Designing an antibody Fv against bacterial aspartate 1-decarboxylase

Target sequence: MMRTIAKSKLHGLRVTATDLNYGGSLTLDADLLKAADLVAGERVQVVNLNNGHRLETYVIEGPAGSGECILNGPAALRGSPGDIVHVISYGLYPDGEDTRGLPKSVVVDESNRPLPG

Starting Fv, with its heavy chain (HC) and light chain (LC) each numbered sequentially: VH: DVQLQESGPSLVKPSQTLSLTCSVTGDSISVSSWSWIRKFPGNRLEYMGFVYSDGSTSYNPSLKSRISITRDTSKNQYYLDLNSVTTEDTATYYCANRPLAYWGQGTLVTVSA VL: DIVLTQSPATLSVTPGNSVSLSCRASQSVSIRLHWYQQKSHESPRLLIKYISQSASGIPSRFSGSGSGTDFTLSINSVETEDFGMYFCQQHSEDPWTFGGGTKLEIK

A model of the two together, with the target as the first chain:
């Protein structure tokens, strides 16, 4: 049996822009992707703390160090610049695999830079 | 708050290497990306390149054979070396974070015989 | 490289009047267009990000608009502190590039 287990979580990202006229996705700074063990195209959930919306989309890479967190296409209707979101990824793990250390939690500062730790 | 401060010589002779230091306070350079920009006389700005959080670099192709950006995470500093300078490299040099939201004060470097 | 062409090169204005500064990109930059102000002897200051979003602490008389390749910075009722250089900057493709600037000066 395979279980869907939270793999990583980006905590407290600030939405930097929305782009309704782009294909549906979430743009994240490449440094954030690396910190959260994400690759372009990976499925994520986005939870918006300002309005309570939850959505599912895939990530695309934004410029490294930009702090970008952009809600694109239909995702743009689920938030506004300045909103705080969490971004959660999931993995498939065989039953009995040791997942006790998951998810990898990444906290960011007010400029969306990953904090050490 | 993040603060950046450039330091280095204000005068460099042609054919020498221009070397500058950016000292960063209020943030760790090991967790994000950091840039060098210059402003020529006549107000033209050029993005020179940056160093990634893992220490790898990306350079403006116009400078690729002459530019080197390095860092010392223990000192929280990153550096610009520009080789084989000419008078056309006279400019005010800025360090900044990758998004260009925080800039140093700038340092004028004159390349002259 | 994406070329950003700013016009006019110099704009003379009497304080209290409104102005518009133009930036045209050689290809689409999507929403990735910022505006910077640089006064004499100062570092560039971020004014507008992502076409139309005010940066922190920027007076409301500054606004941005545009899409794709054509962008405008508007300054409503120019104040004496607004004189200086204005640059657009794209971060859609590396290397990131700046426009040639518009000098805003007193008429």
């Amino acid at each position: 049996m395979m279980r869907t287990i939270a793999k990583s979580k980006l905590h407290g990202l600030r939405v930097t822009a929305t782009d309704l006229n782009y294909g549906g996705s979430l743009t994240l700074d490449a440094d954030l992707l690396k910190a959260a063990d994400l690759v372009a195209g990976e499925r994520v959930q986005v939870v918006n703390l300002n309005n309570g919306h939850r959505l599912e989309t895939y990530v695309i890479e934004g410029p490294a160090g930009s702090g970008e967190c952009i809600l694109n296409g239909p995702a743009a209707l689920r938030g506004s610049p300045g909103d705080i979101v969490h971004v959660i990824s999931y993995g498939l793990y065989p039953d009995g695999e040791d997942t006790r250390g998951l998810p990898k939690s990444v906290v960011v500062d007010e400029s969306n830079r990953p904090l050490p730790g | 708050d993040v603060q950046l401060q450039e330091s280095g010589p204000s005068l460099v002779k042609p054919s020498q290497t221009l070397s500058l230091t950016c000292s960063v306070t209020g943030d760790s350079i090991s967790v994000s990306s950091w840039s060098w920009i210059r402003k020529f006389p006549g107000n033209r700005l050029e993005y020179m390149g940056f160093v990634y959080s893992d220490g790898s670099t990306s350079y403006n192709p116009s400078l690729k054979s002459r530019i080197s950006i390095t860092r010392d995470t223990s000192k929280n500093q990153y550096y610009l070396d520009l080789n084989s300078v000419t008078t056309e490299d006279t400019a005010t040099y800025y360090c900044a974070n990758r998004p260009l939201a925080y800039w140093g004060q700038g340092t004028l470097v004159t390349v002259s015989a | 490289d994406i070329v950003l062409t700013q016009s006019p090169a110099t704009l003379s204005v009497t304080p209290g009047n409104s102005v518009s500064l133009s930036c045209r990109a050689s290809q689409s930059v999507s929403i990735r267009l910022h505006w910077y102000q640089q006064k004499s002897h100062e570092s560039p200051r971020l004014l507008i990000k992502y076409i139309s979003q005010s940066a922190s602490g920027i007076p409301s008389r500054f606004s941005g608009s545009g899409s794709g390749t054509d962008f405008t910075l508007s300054i409503n009722s120019v104040e004496t502190e607004d004189f200086g250089m204005y640059f657009c900057q794209q971060h859609s493709e590396d290397p990131w590039t700046f426009g040639g600037g518009t000098k805003l000066e007193i008429k």

All structures and binding effects here are computed estimates that no experiment has tested.

Candidate 1. The starting Fv is the baseline. In CDR-H2, HC Y52 rests against target A64 and HC D54 forms a salt bridge with target K34, while LC R32 in CDR-L1 pairs with target E68. Do HC Y52T, HC D54M and LC R32Y together strengthen the hold on the target? Prediction: No, binding gets much weaker. The model cannot place this variant reliably. Removing complementary charges may contribute, but the edits cannot be judged separately.

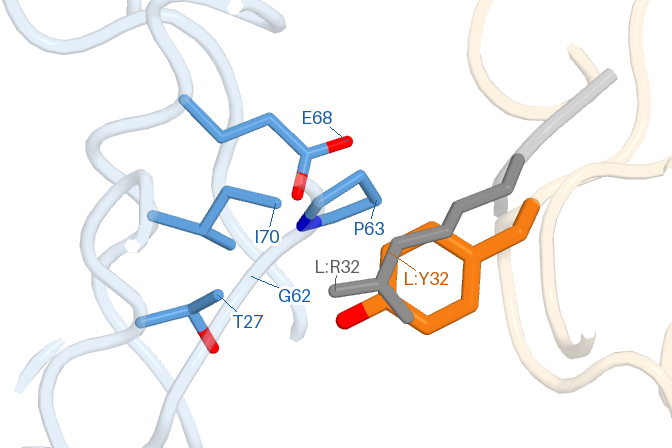
LC R32Y near target P63, E68 and I70, with the old side chain in gray, the new one in orange and target residues in blue. The close-ups each come from a single predicted structure, whose polar contacts are dashed; some don't hold up in repeat predictions, and the text doesn't count them.

Candidate 2. LC H91, in CDR-L3, hydrogen bonds to target E68. Is LC H91F likely to strengthen binding? Prediction: No, it probably weakens it. No dependable pose emerges. Phenylalanine keeps a flat ring but lacks histidine's nitrogens, so it likely leaves the target's carboxylate short of a partner.

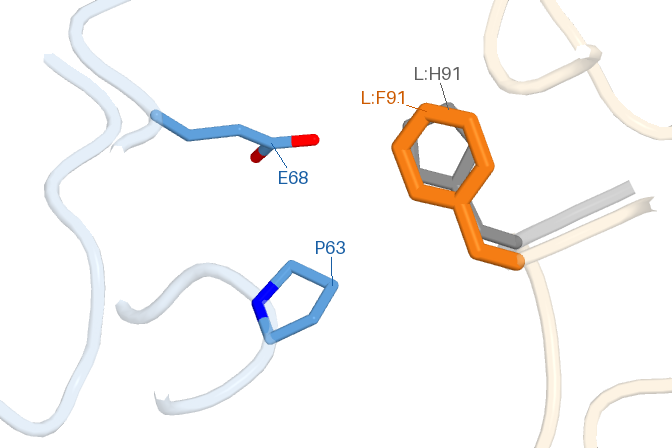
LC H91F beside target P63 and E68.

Candidate 3. LC Y50, in CDR-L2, lies against target T16, A17 and E68 and hydrogen bonds to that glutamate. Is LC Y50R worth making? Prediction: Probably not; binding is expected to fall sharply. The new contacts are uncertain. Arginine could in principle pair with glutamate, but its flexible chain is probably a poor substitute for a rigid ring that packs while holding a hydroxyl in position.

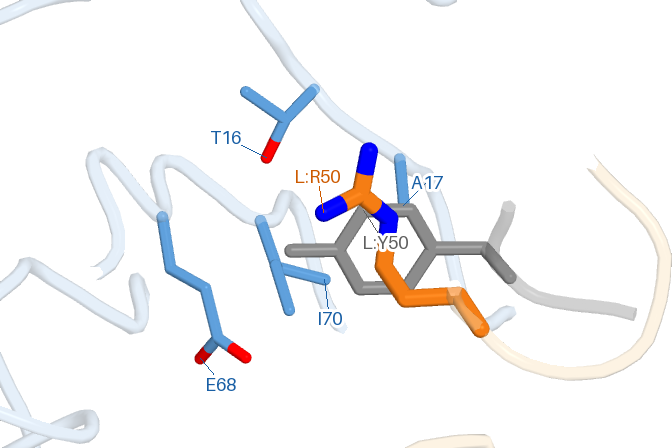
LC Y50R with target T16, A17, E68 and I70.

Candidate 4. HC D54 pairs with target K34, LC R32 pairs with target E68, and HC Y102 in CDR-H3 just grazes target S111. Are HC D54Y, HC Y102I and LC R32F bad news for binding? Prediction: Yes, binding suffers badly. The complex has no trustworthy arrangement. As in candidate 1, uncharged side chains replace salt-bridge partners, a plausible cost that cannot be assigned to any one edit.

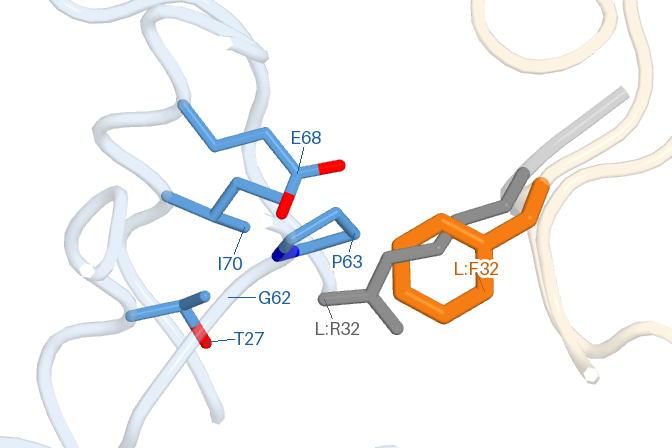
LC R32F, overlaid on the baseline pose, near target P63, E68 and I70.

Candidate 5. LC Y50 offers its ring to target T16 and A17 and its hydroxyl to target E68. Does LC Y50F tighten the binder's grip? Prediction: No, binding gets weaker, though less so than with arginine. The pose is again unresolved. Only the hydroxyl is removed, which suggests that its hydrogen bond matters, while the milder loss hints that the ring contributes too.

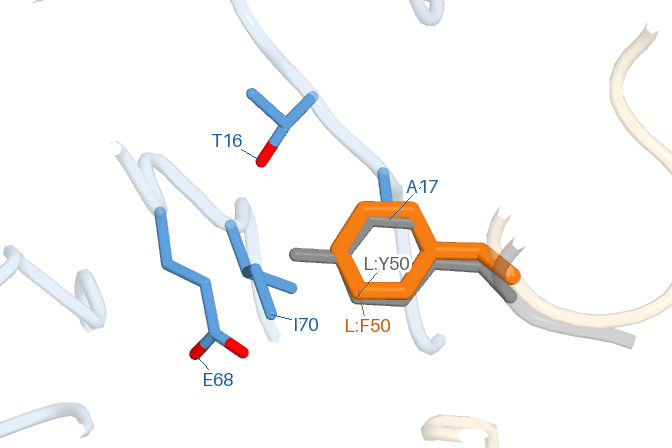
LC Y50F with target T16, A17, E68 and I70.

Candidate 6. HC D54 bridges to target K34, HC Y102 brushes target S111, and LC Y50 hydrogen bonds to target E68. Are HC D54N, HC Y102N and LC Y50F likely to improve binding? Prediction: No, they probably weaken it greatly. The model settles on no clear complex. Since LC Y50F alone costs less, the HC edits appear to add a penalty, although their shares are unknown.

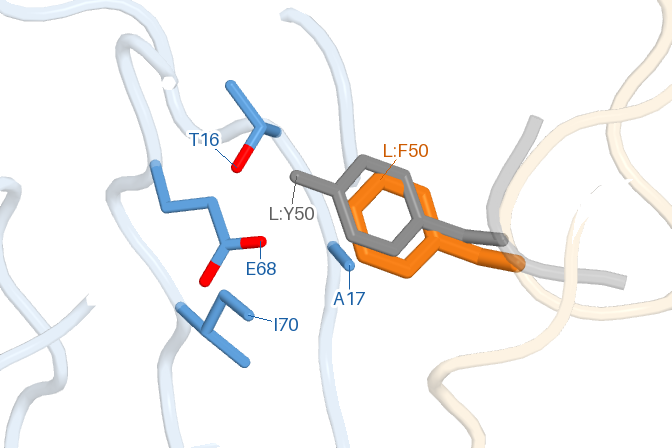
LC Y50F, from the combined variant, beside target T16, A17 and E68.

Candidate 7. HC S32 in CDR-H1 touches target R113, HC Y52 meets target A64, and HC P99 in CDR-H3 sits against target G65 and S66. Would HC S32Y, HC Y52W and HC P99R be worthwhile? Prediction: Probably not; a steep drop in binding is expected. The Fv's placement is unclear. Every replacement is larger, so crowding against the target's loops is possible, as is a CDR-H3 loosened by losing proline.

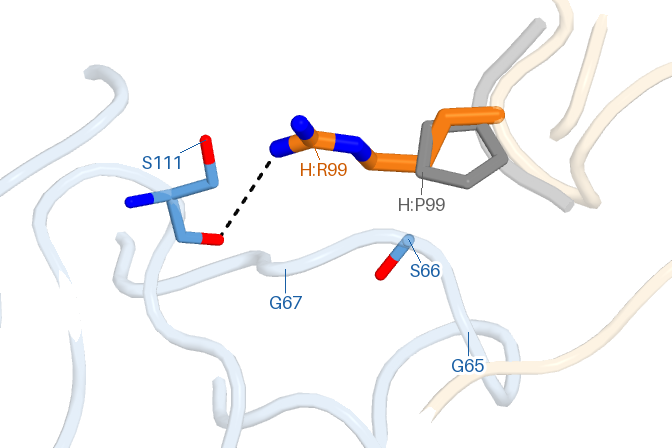
HC P99R near target G65, S66, G67 and S111.

Candidate 8. HC R98 in CDR-H3 hydrogen bonds to the backbone of target A64 and leans on target G65. LC R32 pairs with target E68, and LC Q53 in CDR-L2 bonds to the backbone of target T16 and touches target P81. Do HC R98D, LC R32Q and LC Q53K spell trouble? Prediction: Yes, binding suffers severely. No reliable contacts can be read. Trading the arginines for an acid and an amide may be unfavorable near target E68, but the LC Q53K edit could also be responsible.

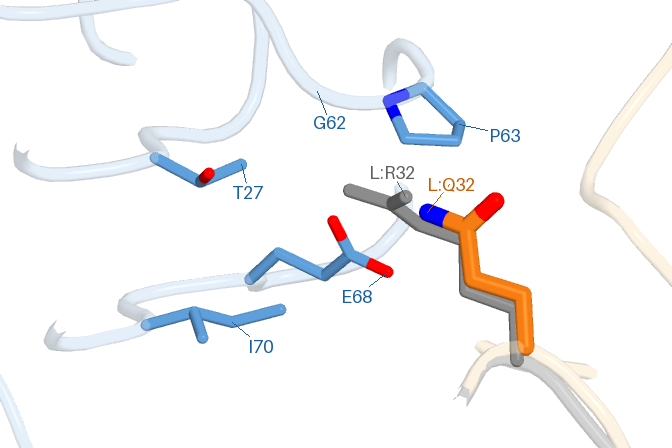
LC R32Q, superimposed on the baseline pose, with target P63, E68 and I70.

Candidate 9. LC Y50 combines packing around target T16 and A17 with a hydrogen bond to target E68. Does LC Y50Q strengthen the interaction? Prediction: No, binding becomes far weaker. The binding geometry stays uncertain. Glutamine can donate a hydrogen bond but is shorter and has no ring. Alongside the arginine and phenylalanine results, this suggests the site needs both features of tyrosine.

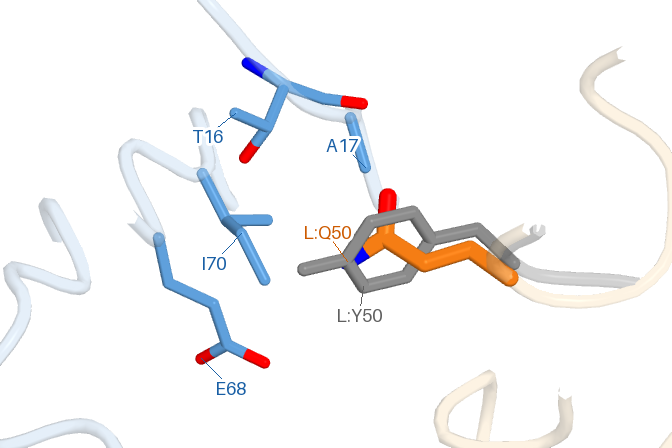
LC Y50Q, placed on the baseline pose, near target T16, A17 and E68.

Candidate 10. HC D27 in CDR-H1 forms a salt bridge with target R113 but also lies near the like-charged target D109. HC D54 pairs with target K34, and LC Q53 bonds to the backbone of target T16. Are HC D27L, HC D54S and LC Q53H likely to help? Prediction: No, they probably weaken binding a great deal. The model offers no firm pose. Any relief of repulsion may be outweighed by lost charge pairing or a disturbed backbone bond.

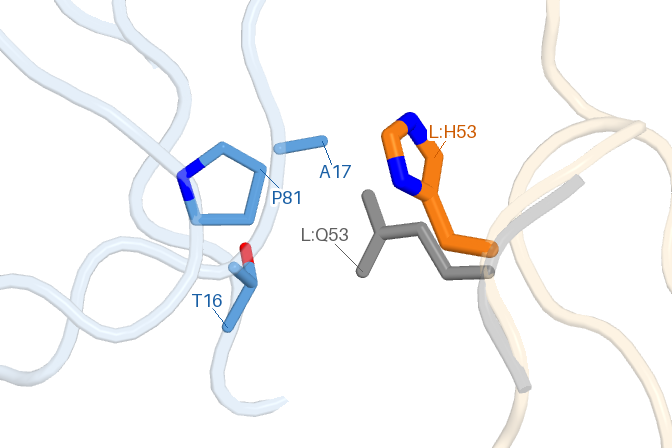
LC Q53H, laid over the baseline pose, beside target T16, A17 and P81.

Candidate 11. LC Q53 reaches the backbone of target T16 and rests on target P81. Is LC Q53Y worth trying? Prediction: Probably not; binding is expected to fall a long way. Where the variant sits is unresolved. Aromatic rings often pack well on proline, but here tyrosine is likely too bulky or too rigid to reproduce the amide's hydrogen bond.

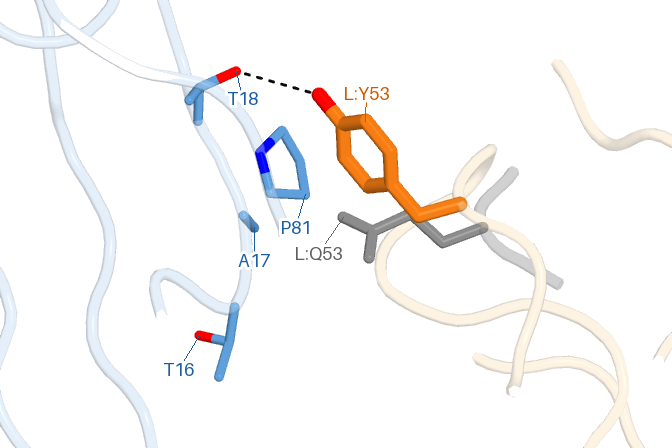
LC Q53Y with target T16, A17, T18 and P81.

Candidate 12. LC I31, in CDR-L1, nestles against target D19 and I70, both on strands. Is LC I31P bad news for the interface? Prediction: Yes, binding suffers. The model gives no convincing complex. Proline has less reach and restricts the backbone, so it may lose nonpolar packing and reshape the loop that also carries LC S30 and R32.

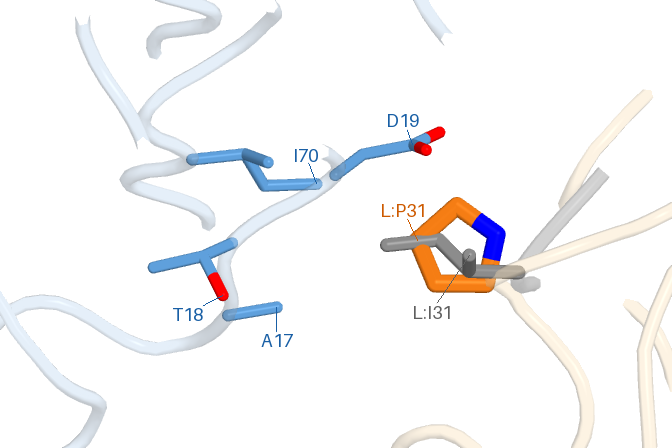
LC I31P near target A17, T18, D19 and I70.

Candidate 13. HC S32 touches target R113, LC I31 contacts target D19 and I70, and LC R32 pairs with target E68. Do HC S32D, LC I31Y and LC R32H give a stronger hold? Prediction: No, binding gets much weaker. Without a secure pose, there is no evidence that the new aspartate reaches target R113. Histidine is shorter than arginine and mostly neutral, and tyrosine may overfill the isoleucine site, though neither explanation is isolated.

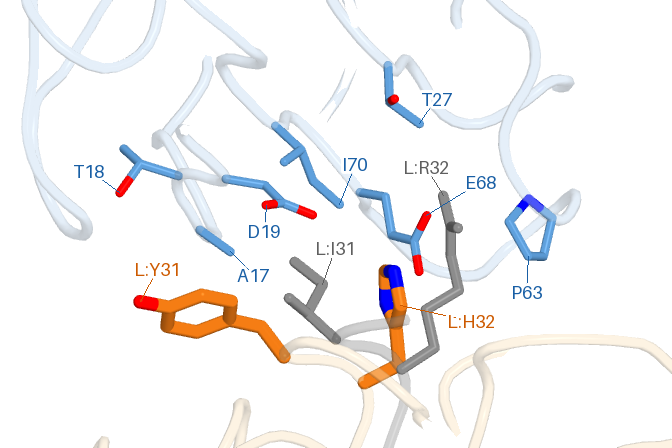
LC I31Y and LC R32H with target D19, P63, E68 and I70.

Candidate 14. HC S33 in CDR-H1 hydrogen bonds to target D31 on a helix, HC Y102 skims target S111, and LC Y50 engages target T16, A17 and E68. Are HC S33T, HC Y102L and LC Y50I likely to raise affinity? Prediction: No, they probably lower it substantially. The interface cannot be modeled with confidence. Isoleucine lacks both ring and hydroxyl, consistent with the other losses at LC 50, but the HC edits may contribute.

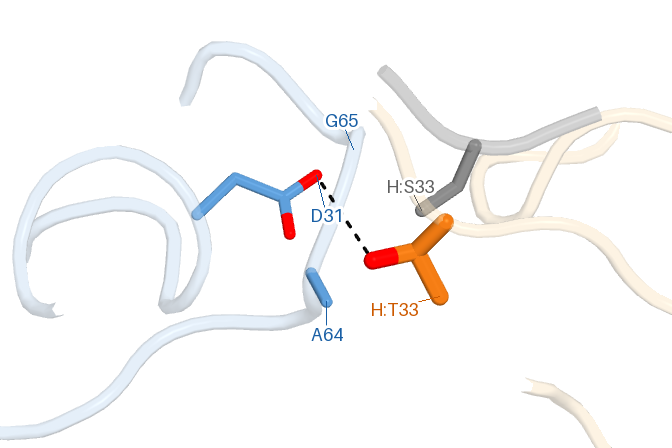
HC S33T beside target D31, A64 and G65.

Candidate 15. HC S32 lies against target R113, HC S33 hydrogen bonds to target D31, and HC S53 in CDR-H2 only grazes that aspartate. Are HC S32G, HC S33A and HC S53I worth making? Prediction: Probably, yes. A large gain in binding is expected, and all three edits enter the new baseline. HC G32 and A33 merely brush target R113 and G65 respectively, and HC I53 has no consistent contact. HC V31 now packs against target R113 and gains a backbone hydrogen bond with it. Meanwhile, HC D54 loses its salt bridge to target K34, HC P99 leaves target G65, and LC W96 leaves target P63. Smaller side chains may let CDR-H1 settle differently, but the contacts do not explain so large a gain, and no single edit can take the credit.

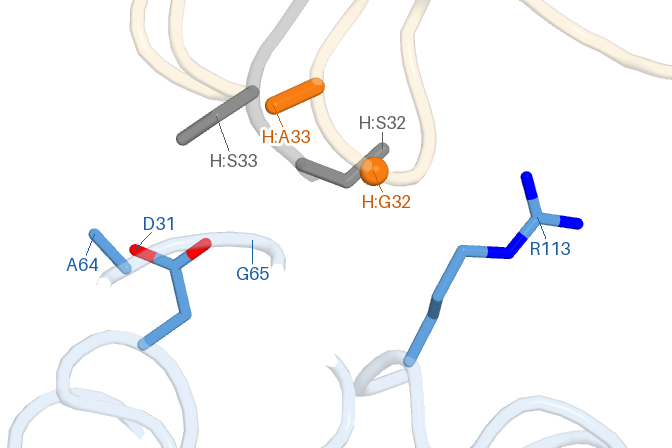
HC S33A and HC S32G with target D31, A64, G65 and R113.

Candidate 16. In the new baseline, HC G32 lightly touches target R113, HC R98 holds the backbone of target A64 and rests on target G65, and LC I31 meets target D19 and I70. Are HC G32R, HC R98Y and LC I31L bad news? Prediction: Yes, binding suffers heavily. No well-defined pose remains. An arginine near target R113 could bring repulsion and crowding, while the other edits may disrupt existing contacts.

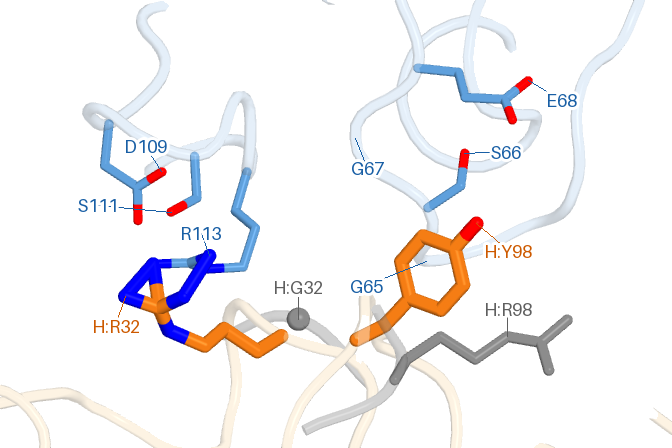
HC R98Y and HC G32R near target G65, S66, E68 and R113.

Candidate 17. HC W34 in CDR-H1 has only a glancing contact with target R113, and HC R98 grips the target loop at A64 and G65. LC R32 lies along target P63 and E68, forming a salt bridge with the latter. Do HC W34D, HC R98F and LC R32S strengthen binding? Prediction: No, it becomes far weaker. The model cannot position the Fv with any certainty. Losing the arginines' polar contacts is one possible cause, and replacing a large tryptophan with a charge could also unsettle the HC fold.

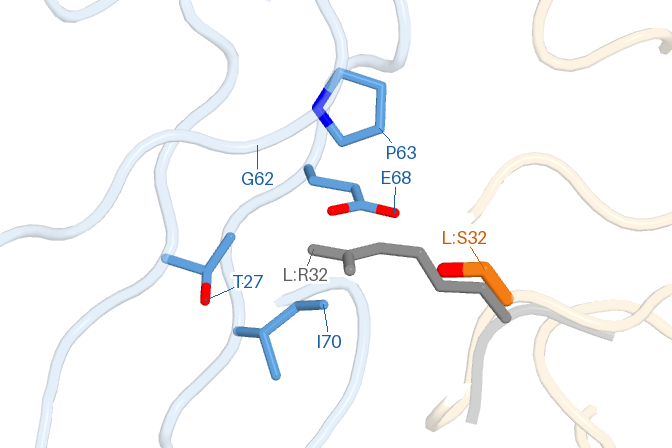
LC R32S, mapped onto the baseline pose, beside target P63, E68 and I70.

Candidate 18. HC Y52 rests against target A64. Is HC Y52S likely to strengthen binding? Prediction: Yes, likely, and the edit joins the baseline. The serine makes no lasting target contact, and HC V31 loses its backbone hydrogen bond to target R113. These changes do not account for the improvement. Removing the ring may ease the fit, although the similarly small threonine does not rescue the combination in candidate 1.

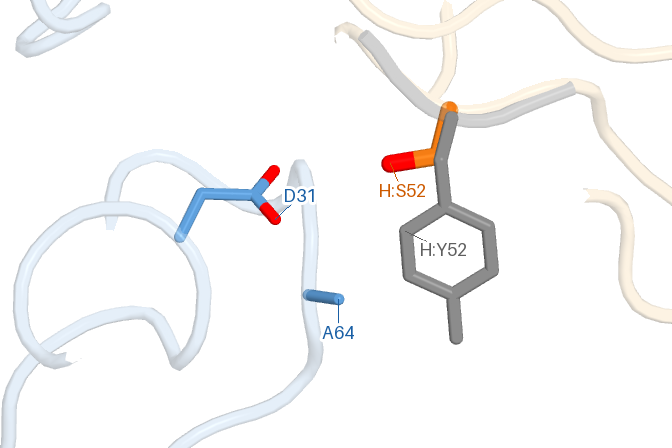
HC Y52S near target D31 and A64.

The best design is candidate 18, carrying HC S32G, S33A, Y52S and S53I with an unchanged LC. It is predicted to bind far better than the starting Fv, and its interface is modeled with confidence. In this final model, HC I53 packs against target D31 and P114.

Final sequence: VH: DVQLQESGPSLVKPSQTLSLTCSVTGDSISVGAWSWIRKFPGNRLEYMGFVSIDGSTSYNPSLKSRISITRDTSKNQYYLDLNSVTTEDTATYYCANRPLAYWGQGTLVTVSA VL: DIVLTQSPATLSVTPGNSVSLSCRASQSVSIRLHWYQQKSHESPRLLIKYISQSASGIPSRFSGSGSGTDFTLSINSVETEDFGMYFCQQHSEDPWTFGGGTKLEIK

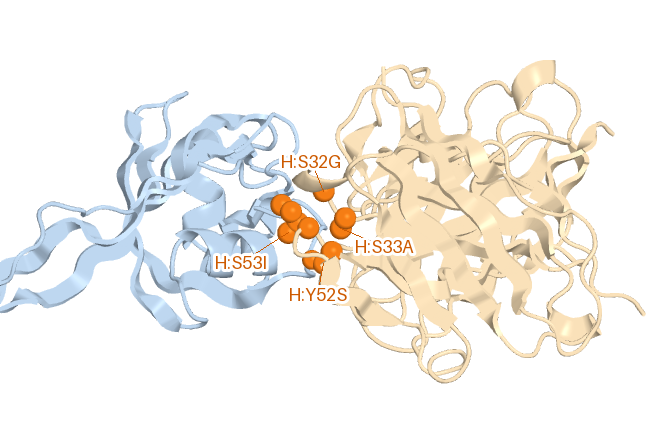
The whole final complex, with the target in pale blue, the binder in pale orange and side chains that differ from the start as orange spheres.

The predictions favor a binder that surrounds target E68 with polar partners: tyrosine at LC 50, histidine at LC 91 and arginine at LC 32. They also favor glutamine at LC 53 for the backbone of target T16, and isoleucine at LC 31 against target D19 and I70. Single edits support all of these except LC R32, which changes only in combinations. LC S30 keeps its hydrogen bond to target D19 but is never varied.

On the HC, the favored design retains R98 and P99 against the target's A64 to S66 loop, and D27 opposite target R113, though none is tested alone. It has small residues at HC 32, 33 and 52 and an isoleucine at HC 53, with only the serine at HC 52 shown to help the prediction by itself. The starting salt bridge to target K34 appears dispensable in this setting.

The predictions argue against stripping hydrogen-bond donors from around target E68, replacing the ring at LC 50, or putting tyrosine at LC 53 or proline at LC 31. More tentatively, they discourage added bulk at HC 32 and 52.